Target, a DUF3253 domain-containing protein from Alphaproteobacteria: MGLSDIARRLFLGSLQPSTETFQRQILNYLHGNGETDAAMLYARIGIDPDEKGQRYAIDQAAQILVNRGEITARRDGRRVDPINAEGRYRLKLRTE

Starting design, an 89-residue minibinder: DAEELEEVLEEGGEQLVRQAEDNINLVRAVRDRRRRGDPSEEEEEEIEAQFRAIRNELRNLERRLAIFRIFVRIAREMRRRERERRRRR

Computed backbone of the complex, before any changes:
Amino acid sequence: MGLSDIARRLFLGSLQPSTETFQRQILNYLHGNGETDAAMLYARIGIDPDEKGQRYAIDQAAQILVNRGEITARRDGRRVDPINAEGRYRLKLRTE
Amino acid sequence: DAEELEEVLEEGGEQLVRQAEDNINLVRAVRDRRRRGDPSEEEEEEIEAQFRAIRNELRNLERRLAIFRIFVRIAREMRRRERERRRRR
Repeated sequence: MGLSDIARRLFLGSLQPSTETFQRQILNYLHGNGETDAAMLYARIGIDPDEKGQRYAIDQAAQILVNRGEITARRDGRRVDPINAEGRYRLKLRTE
Repeated sequence: DAEELEEVLEEGGEQLVRQAEDNINLVRAVRDRRRRGDPSEEEEEEIEAQFRAIRNELRNLERRLAIFRIFVRIAREMRRRERERRRRR
């Protein structure tokens, strides 16, 4: 295993933060399934809602995607921020 | 090969910048939550938990940066030795 392979495994693998992994998982799921209830999406990815570390990480990942304009988060037809949302909300890939 | 390592480091460096930008924006969003309201004790606990999560991300960023610096030094040394060999031909 060469130096470039070692570096790649570290940066693109073992040191990749959870928020980057979750961003990819959220986008892949929405691409394949369309607009989805956030709790249902997170359960499908394997997030335990009672594990606070995972809950905060997935909420942060969703917020990053909203900040970038890649998805929208809505509750009762109104835009919400995943990190501040109380109650249920739905995620959707942003239409062009 | 120095070129291969440099390509990985370019990719890694872009990820580090992105991670920093994302975390700055998260801090702003959490800070704005506290400023806009008169939070209850429970809301204060949630805000503090969110900051702890961001701090964990920043610790991860610090680890990635430390390792990044090591590989940058290695790549620079590999290029220096390559240039030296070319001059001796």

The site is largely helical. On the target, Ala7, Leu10 and Phe11 form a hydrophobic patch near Arg8 and Glu20, and the surface continues past Tyr56, Gln60, Ile64 and Arg68 to Ile83. The binder lays two helices across it. All structures and outcomes here are model predictions, plausible but unverified by experiment. Each mutant is compared with the baseline, the best design up to that point.

## Mutant 1: position 26

Leu26, in the binder's first helix, rests against target Gln60, Gln63 and Ile64. What happens with glutamine in its place?

Result: The predicted effect is strongly negative, and the model finds no reliable pose. Glutamine is similar in size but polar, so it probably makes a poor cover for target Ile64.

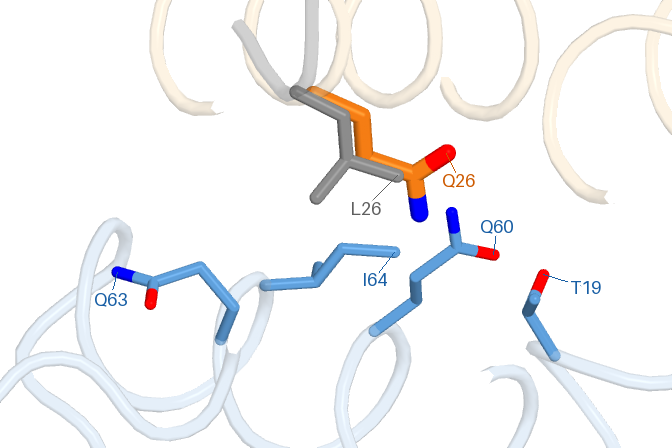
Glutamine in place of Leu26 near target Gln60, Gln63 and Ile64, with the old side chain gray, the new one orange and target residues blue. Each close-up shows one of several predicted models, with close polar atoms joined by dashes; a bond that most other predictions lack is treated as absent in the text.

## Mutant 2: position 15

Binder Gln15, in the same helix, grazes target Phe11, Leu12 and Glu20. How does lysine fare here?

Result: It comes out behind in the prediction, with an uncertain placement. A positive charge near target Glu20 looks attractive, but a longer, charged side chain may not suit this partly hydrophobic spot.

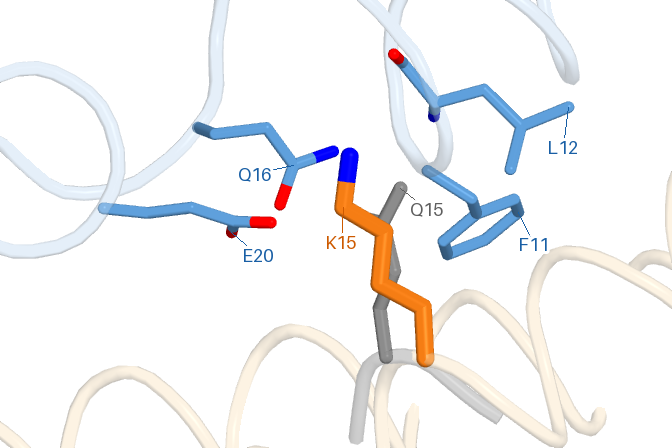
Lysine in place of Gln15, with target Phe11, Leu12 and Glu20.

## Mutant 3: positions 19 and 30

Binder Gln19 brushes target Pro17 and Glu20, while Val30 just reaches target Ile83. What about glutamate in place of Gln19 and threonine in place of Val30?

Result: The pair is disfavored by the calculation and yields no dependable pose. Added polarity beside target Ile83 could be responsible, but the substitutions cannot be separated.

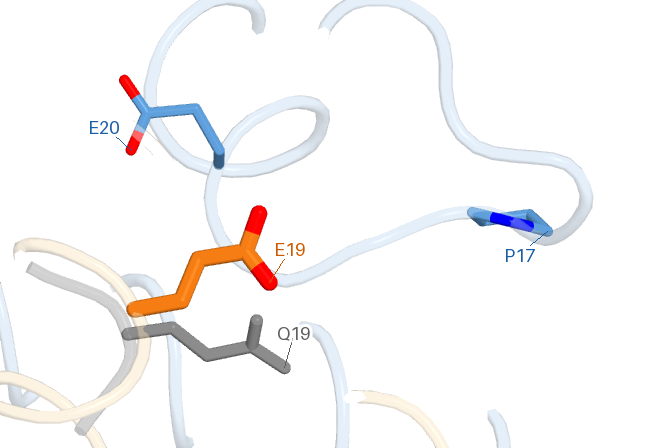
Glutamate in place of Gln19, with target Pro17 and Glu20.

## Mutant 4: positions 26 and 36

Binder Leu26 lies against target Gln60, Gln63 and Ile64, and Arg36 has no lasting contact. What does glutamate in place of each do?

Result: This mutant falls far behind in the prediction, again without a trustworthy pose. Arg36's share is unknown, but both mutants at 26 suggest that the position needs a nonpolar side chain.

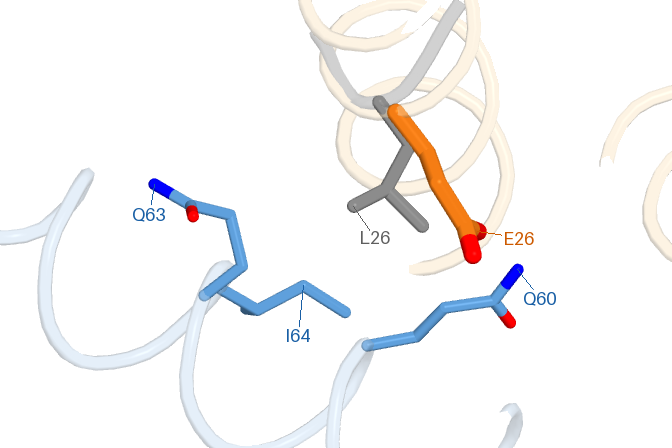
Glutamate in place of Leu26, overlaid on the baseline pose beside target Gln60, Gln63 and Ile64.

## Mutant 5: position 29

Binder Ala29, in the first helix, only skims target Ile83 and Asn84. What changes with valine in its place?

Result: The predicted effect is positive, and Val29 joins the baseline. It packs against target Gln63, Asp81 and Ile83, so its extra methyl groups probably fill space that alanine leaves open.

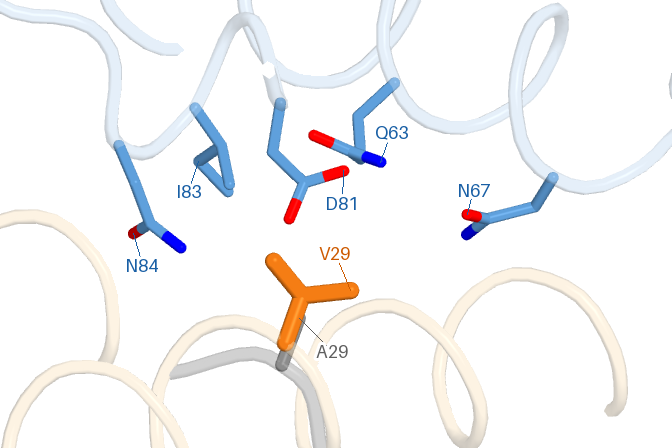
Valine in place of Ala29, with target Gln63, Asp81, Ile83 and Asn84.

## Mutant 6: positions 19 and 50

Binder Gln19 lies at the edge of target Pro17 and Glu20. Gln50, in the second helix, contacts target Tyr56 and Ile83 and hydrogen-bonds to the Ile83 backbone. How do glutamate in place of Gln19 and lysine in place of Gln50 fare?

Result: The calculation favors the pair, and both are carried forward. Lys50 keeps the backbone bond but not the packing, while Glu19 sits near the like-charged target Glu20. Elsewhere, binder Gln15 gains a hydrogen bond to Glu20, and binder Glu57 loses one to target Thr19. These mixed changes do not clearly explain the gain.

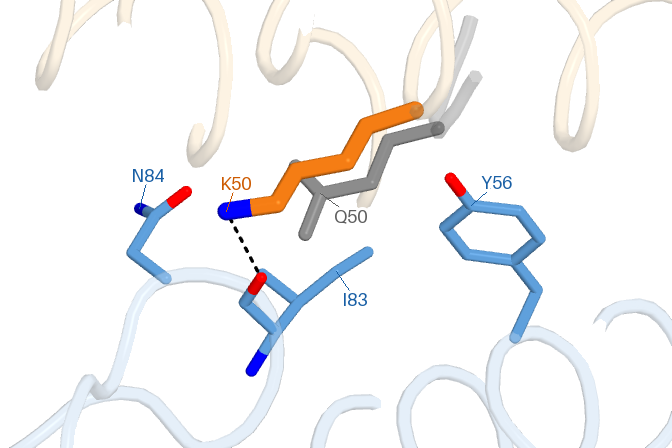
Lysine in place of Gln50, with target Tyr56, Ile83 and Asn84.

## Mutant 7: positions 11 and 57

Binder Glu11 leans on target Leu12, and Glu57 now lightly touches target Pro17, Thr19 and Gln60. What follows from alanine in place of Glu11 and glutamine in place of Glu57?

Result: The mutant comes out ahead in the prediction and becomes the baseline. Ala11 keeps the Leu12 contact without bringing a charge to it. Gln57, whose amide can both donate and accept hydrogen bonds, bonds to target Thr19 and Gln60. Either substitution could be helping.

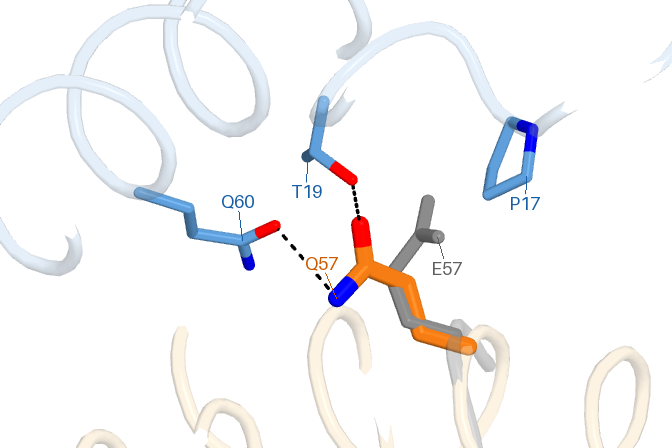
Glutamine in place of Glu57, with target Pro17, Thr19 and Gln60.

## Mutant 8: positions 15 and 25

Binder Gln15 hydrogen-bonds to target Glu20, and Asn25 grazes target Asn67. What about arginine in place of Gln15 and glycine in place of Asn25?

Result: The predicted effect is negative. Arg15 forms a salt bridge with Glu20 and bonds to the target's Leu12 backbone, but binder Leu16 loses its packing on target Phe11. Gly25 remains marginal to the interface and may weaken the helix.

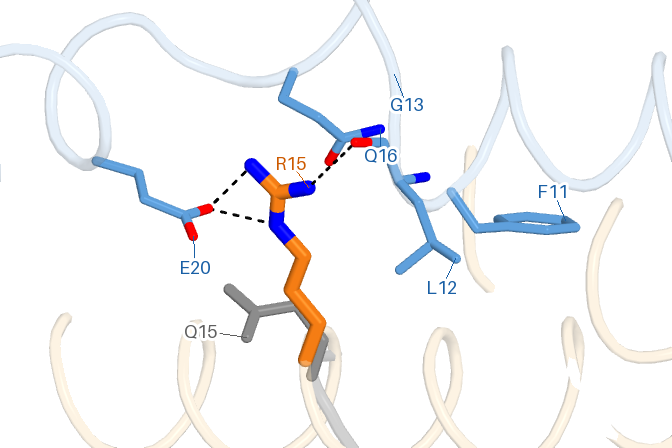
Arginine in place of Gln15, with target Phe11, Leu12 and Glu20.

## Mutant 9: positions 8 and 12

Early in the first helix, binder Val8 sits against target Ala7 and Arg8, and Gly12 brushes target Phe11 and Leu12. How do glutamate in place of Val8 and methionine in place of Gly12 fare?

Result: The calculation strongly disfavors them. Glu8 forms a salt bridge with target Arg8, and Met12 reaches Phe11. However, the Ala7 contact disappears, as does binder Glu4's own bridge to Arg8. This closely fitted stretch may have little tolerance for added charge or bulk.

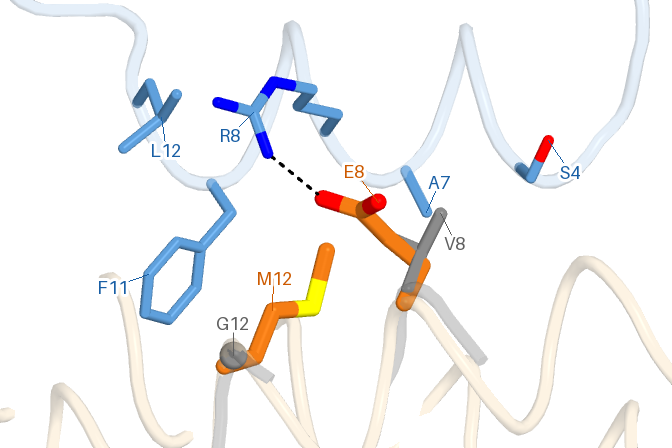
Glutamate in place of Val8 and methionine in place of Gly12, with target Ala7, Arg8, Phe11 and Leu12.

## Mutant 10: position 15

What does arginine alone do in place of binder Gln15, the hydrogen-bond partner of target Glu20?

Result: It comes out behind in the prediction. The salt bridge forms, but binder Leu16 again loses target Phe11, and binder Glu19 stops packing against Glu20. As with lysine, a long positive side chain seems a poor fit, perhaps because it disturbs its neighbors.

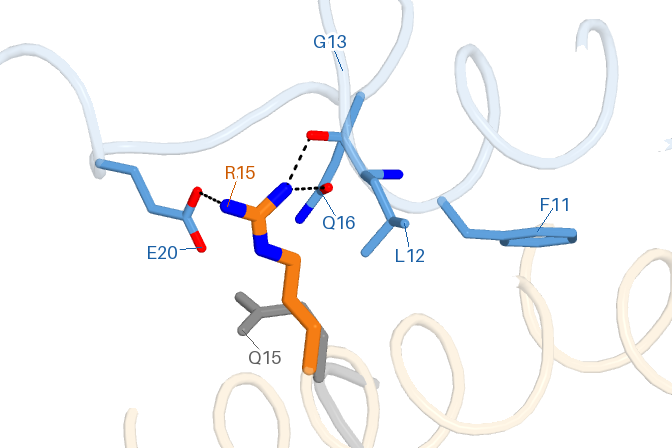
Arginine in place of Gln15, beside target Leu12, Gln16 and Glu20.

## Mutant 11: position 68

Binder Phe68, in the second helix, packs against target Phe11. What happens with histidine in its place?

Result: The predicted effect is strongly negative. His68 makes no consistent contact, and binder Phe71 loses target Leu3. A smaller, more polar ring is probably a poorer partner for this hydrophobic patch.

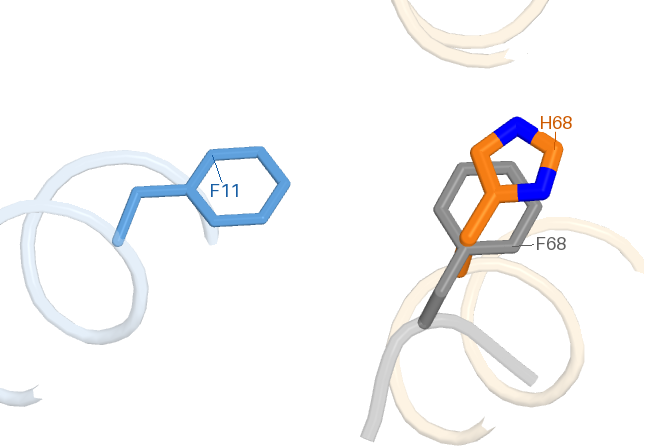
Histidine in place of Phe68, with target Phe11.

## Mutant 12: position 23

Binder Asn23, in the first helix, has no regular contact with the target. How does leucine fare in its place?

Result: It is disfavored by the calculation. Leu23 makes no steady contact either, while binder Val29 and Val30 lose contacts with target Asn84 and Ile83, respectively. The effect appears indirect, and its cause is unclear.

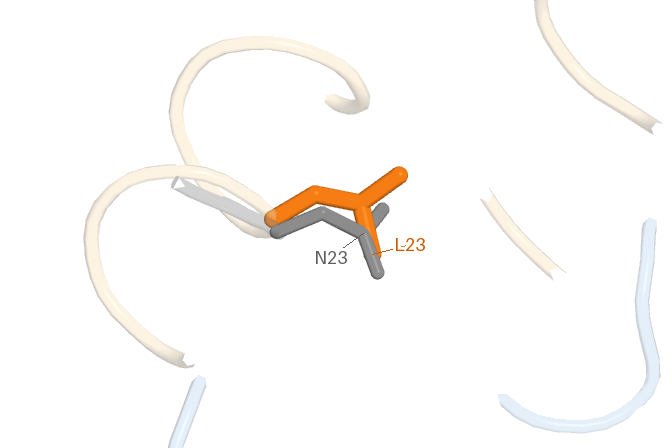
Leucine in place of Asn23, with no target residue close enough to draw.

## Mutant 13: positions 53 and 67

In the second helix, binder Ala53 rests on target Tyr56, and Ile67 skims target Leu10 and Phe11. What about valine in place of Ala53 and leucine in place of Ile67?

Result: The pair lands behind the baseline in the prediction. Leu67 packs against Leu10 and Phe11, but Val53 only grazes Tyr56, and binder Leu16 loses Phe11. The new packing may simply displace existing contacts.

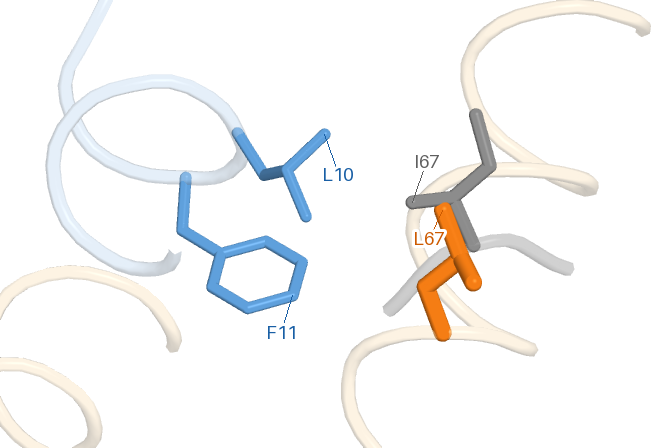
Leucine in place of Ile67, with target Leu10 and Phe11.

## Mutant 14: positions 15 and 23

Binder Gln15 bonds to target Glu20, while Asn23 stays clear of the target. How do arginine in place of Gln15 and leucine in place of Asn23 behave together?

Result: The calculation disfavors them by a wide margin. Arg15 again gains the salt bridge as binder Leu16 loses target Phe11, and Leu23 finds no partner. Their separate costs seem to accumulate.

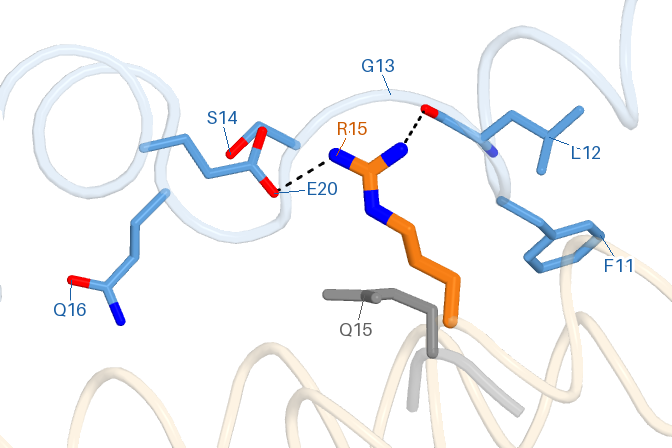
Arginine in place of Gln15, with target Phe11, Leu12, Ser14 and Glu20.

## Mutant 15: positions 23 and 67

Binder Asn23 lacks a target partner, and Ile67 lightly touches target Leu10 and Phe11. What does leucine in place of each do?

Result: The predicted effect is negative. Leu67 packs against Leu10, but Leu23 remains unengaged, and binder Val29 loses its backbone bond to target Asn84. Leu23 is disfavored alone, so Leu67's own effect stays uncertain.

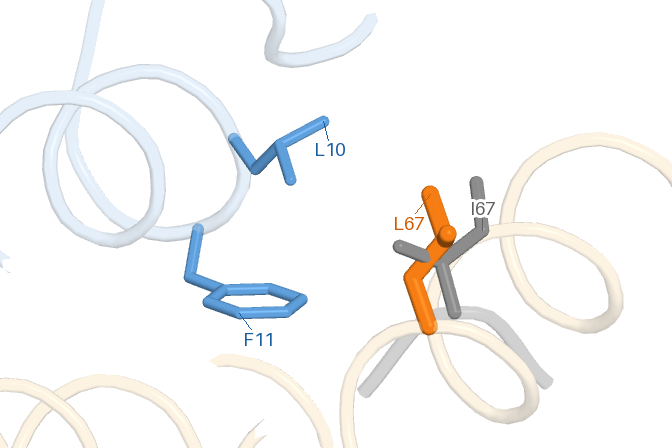
Leucine in place of Ile67, beside target Leu10 and Phe11.

## Mutant 16: positions 15 and 28

Binder Gln15 hydrogen-bonds to target Glu20, and Arg28 makes no steady contact. What follows from arginine in place of Gln15 and alanine in place of Arg28?

Result: The mutant comes out far behind in the prediction. Arg15 bridges to Glu20, with the familiar loss of binder Leu16's packing. Ala28 stays off the target, so the contacts do not explain the larger drop.

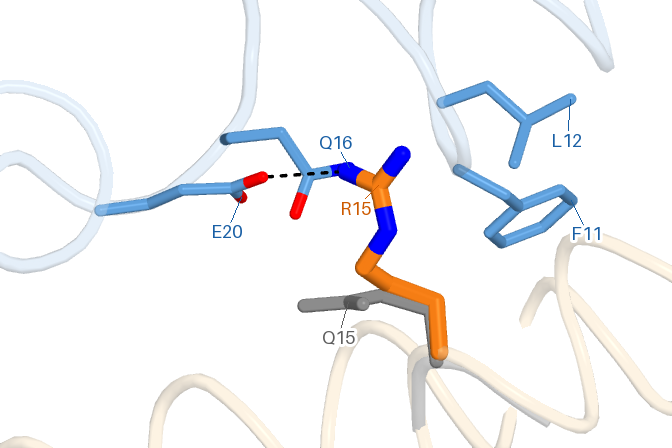
Arginine in place of Gln15, with target Phe11, Leu12, Gln16 and Glu20.

## Mutant 17: position 22

Binder Asp22, in the first helix, touches target Ile64 and forms a salt bridge with target Arg68, near the like-charged Glu20. What happens with tryptophan in its place?

Result: Tryptophan is heavily disfavored by the calculation, and no convincing pose emerges. It cannot form the salt bridge, and its large ring probably crowds the site.

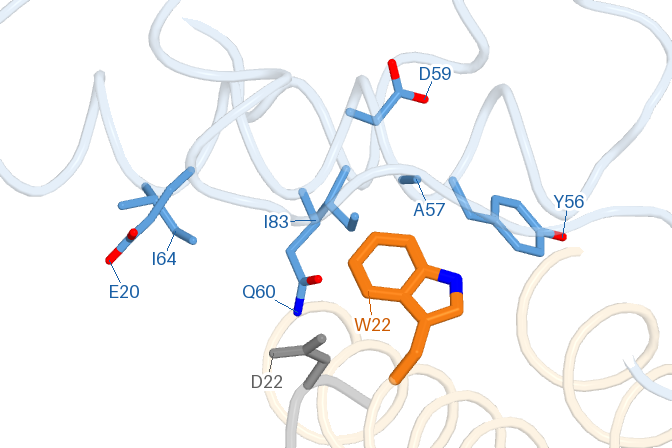
Tryptophan in place of Asp22, with target Glu20, Tyr56, Gln60 and Ile64.

## Mutant 18: positions 15 and 68

Binder Gln15 bonds to target Glu20, and binder Phe68 lies against target Phe11. How do arginine in place of Gln15 and histidine in place of Phe68 fare?

Result: The predicted effect is large and negative. Arg15 bridges to Glu20, and His68 does reach Phe11 this time, but binder Val8 and Ala11 lose target Ala7 and Leu12, respectively. Touching Phe11 is apparently not enough for histidine to stand in for phenylalanine.

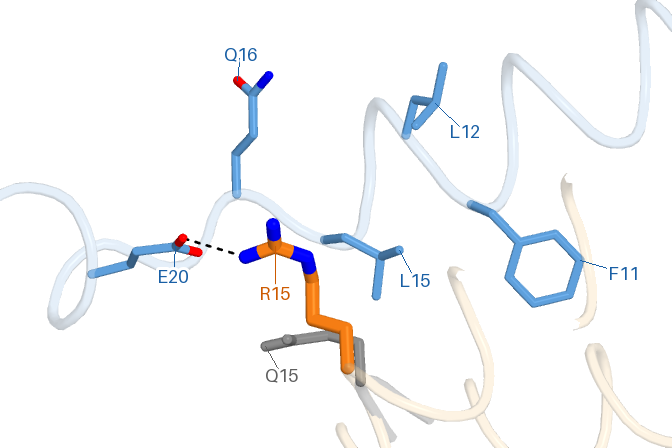
Arginine in place of Gln15, with target Phe11, Leu12, Leu15 and Glu20.

## What the target wants

The best design is mutant 7, which carries Ala11, Glu19, Val29, Lys50 and Gln57. It comes out far ahead of the start in the prediction, with a confidently modelled interface.

Final design: DAEELEEVLEAGGEQLVREAEDNINLVRVVRDRRRRGDPSEEEEEEIEAKFRAIRNQLRNLERRLAIFRIFVRIAREMRRRERERRRRR

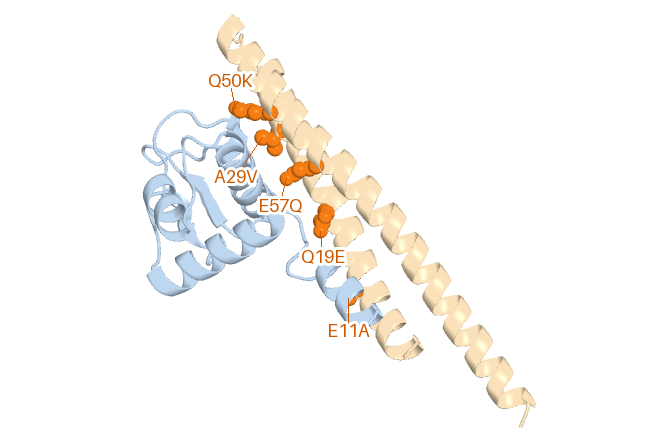
The final complex, with the target pale blue, the binder pale orange and side chains that differ from the start as orange spheres.

The predictions favor nonpolar cover for two areas of the target. Around target Ala7 and Phe11, the binder supplies Val8, Leu16, Phe68 and Phe71, with Phe68 the most directly tested. Around target Ile64 and Ile83, it supplies Leu26 and Val29.

Among polar contacts, the predictions favor a small acidic residue at binder position 22, facing target Arg68, and glutamine at 15, facing target Glu20. Gln57, bonded to target Thr19 and Gln60, and Lys50, bonded to the target's Ile83 backbone, belong to favored pairs, though neither is tested alone.

The calculations argue against polar side chains at binder positions 26 and 68, lysine or arginine at 15, tryptophan at 22, leucine at 23, and glutamate at 8 together with methionine at 12. On this target, a new salt bridge that comes with a loss of hydrophobic packing is repeatedly predicted to be a poor trade.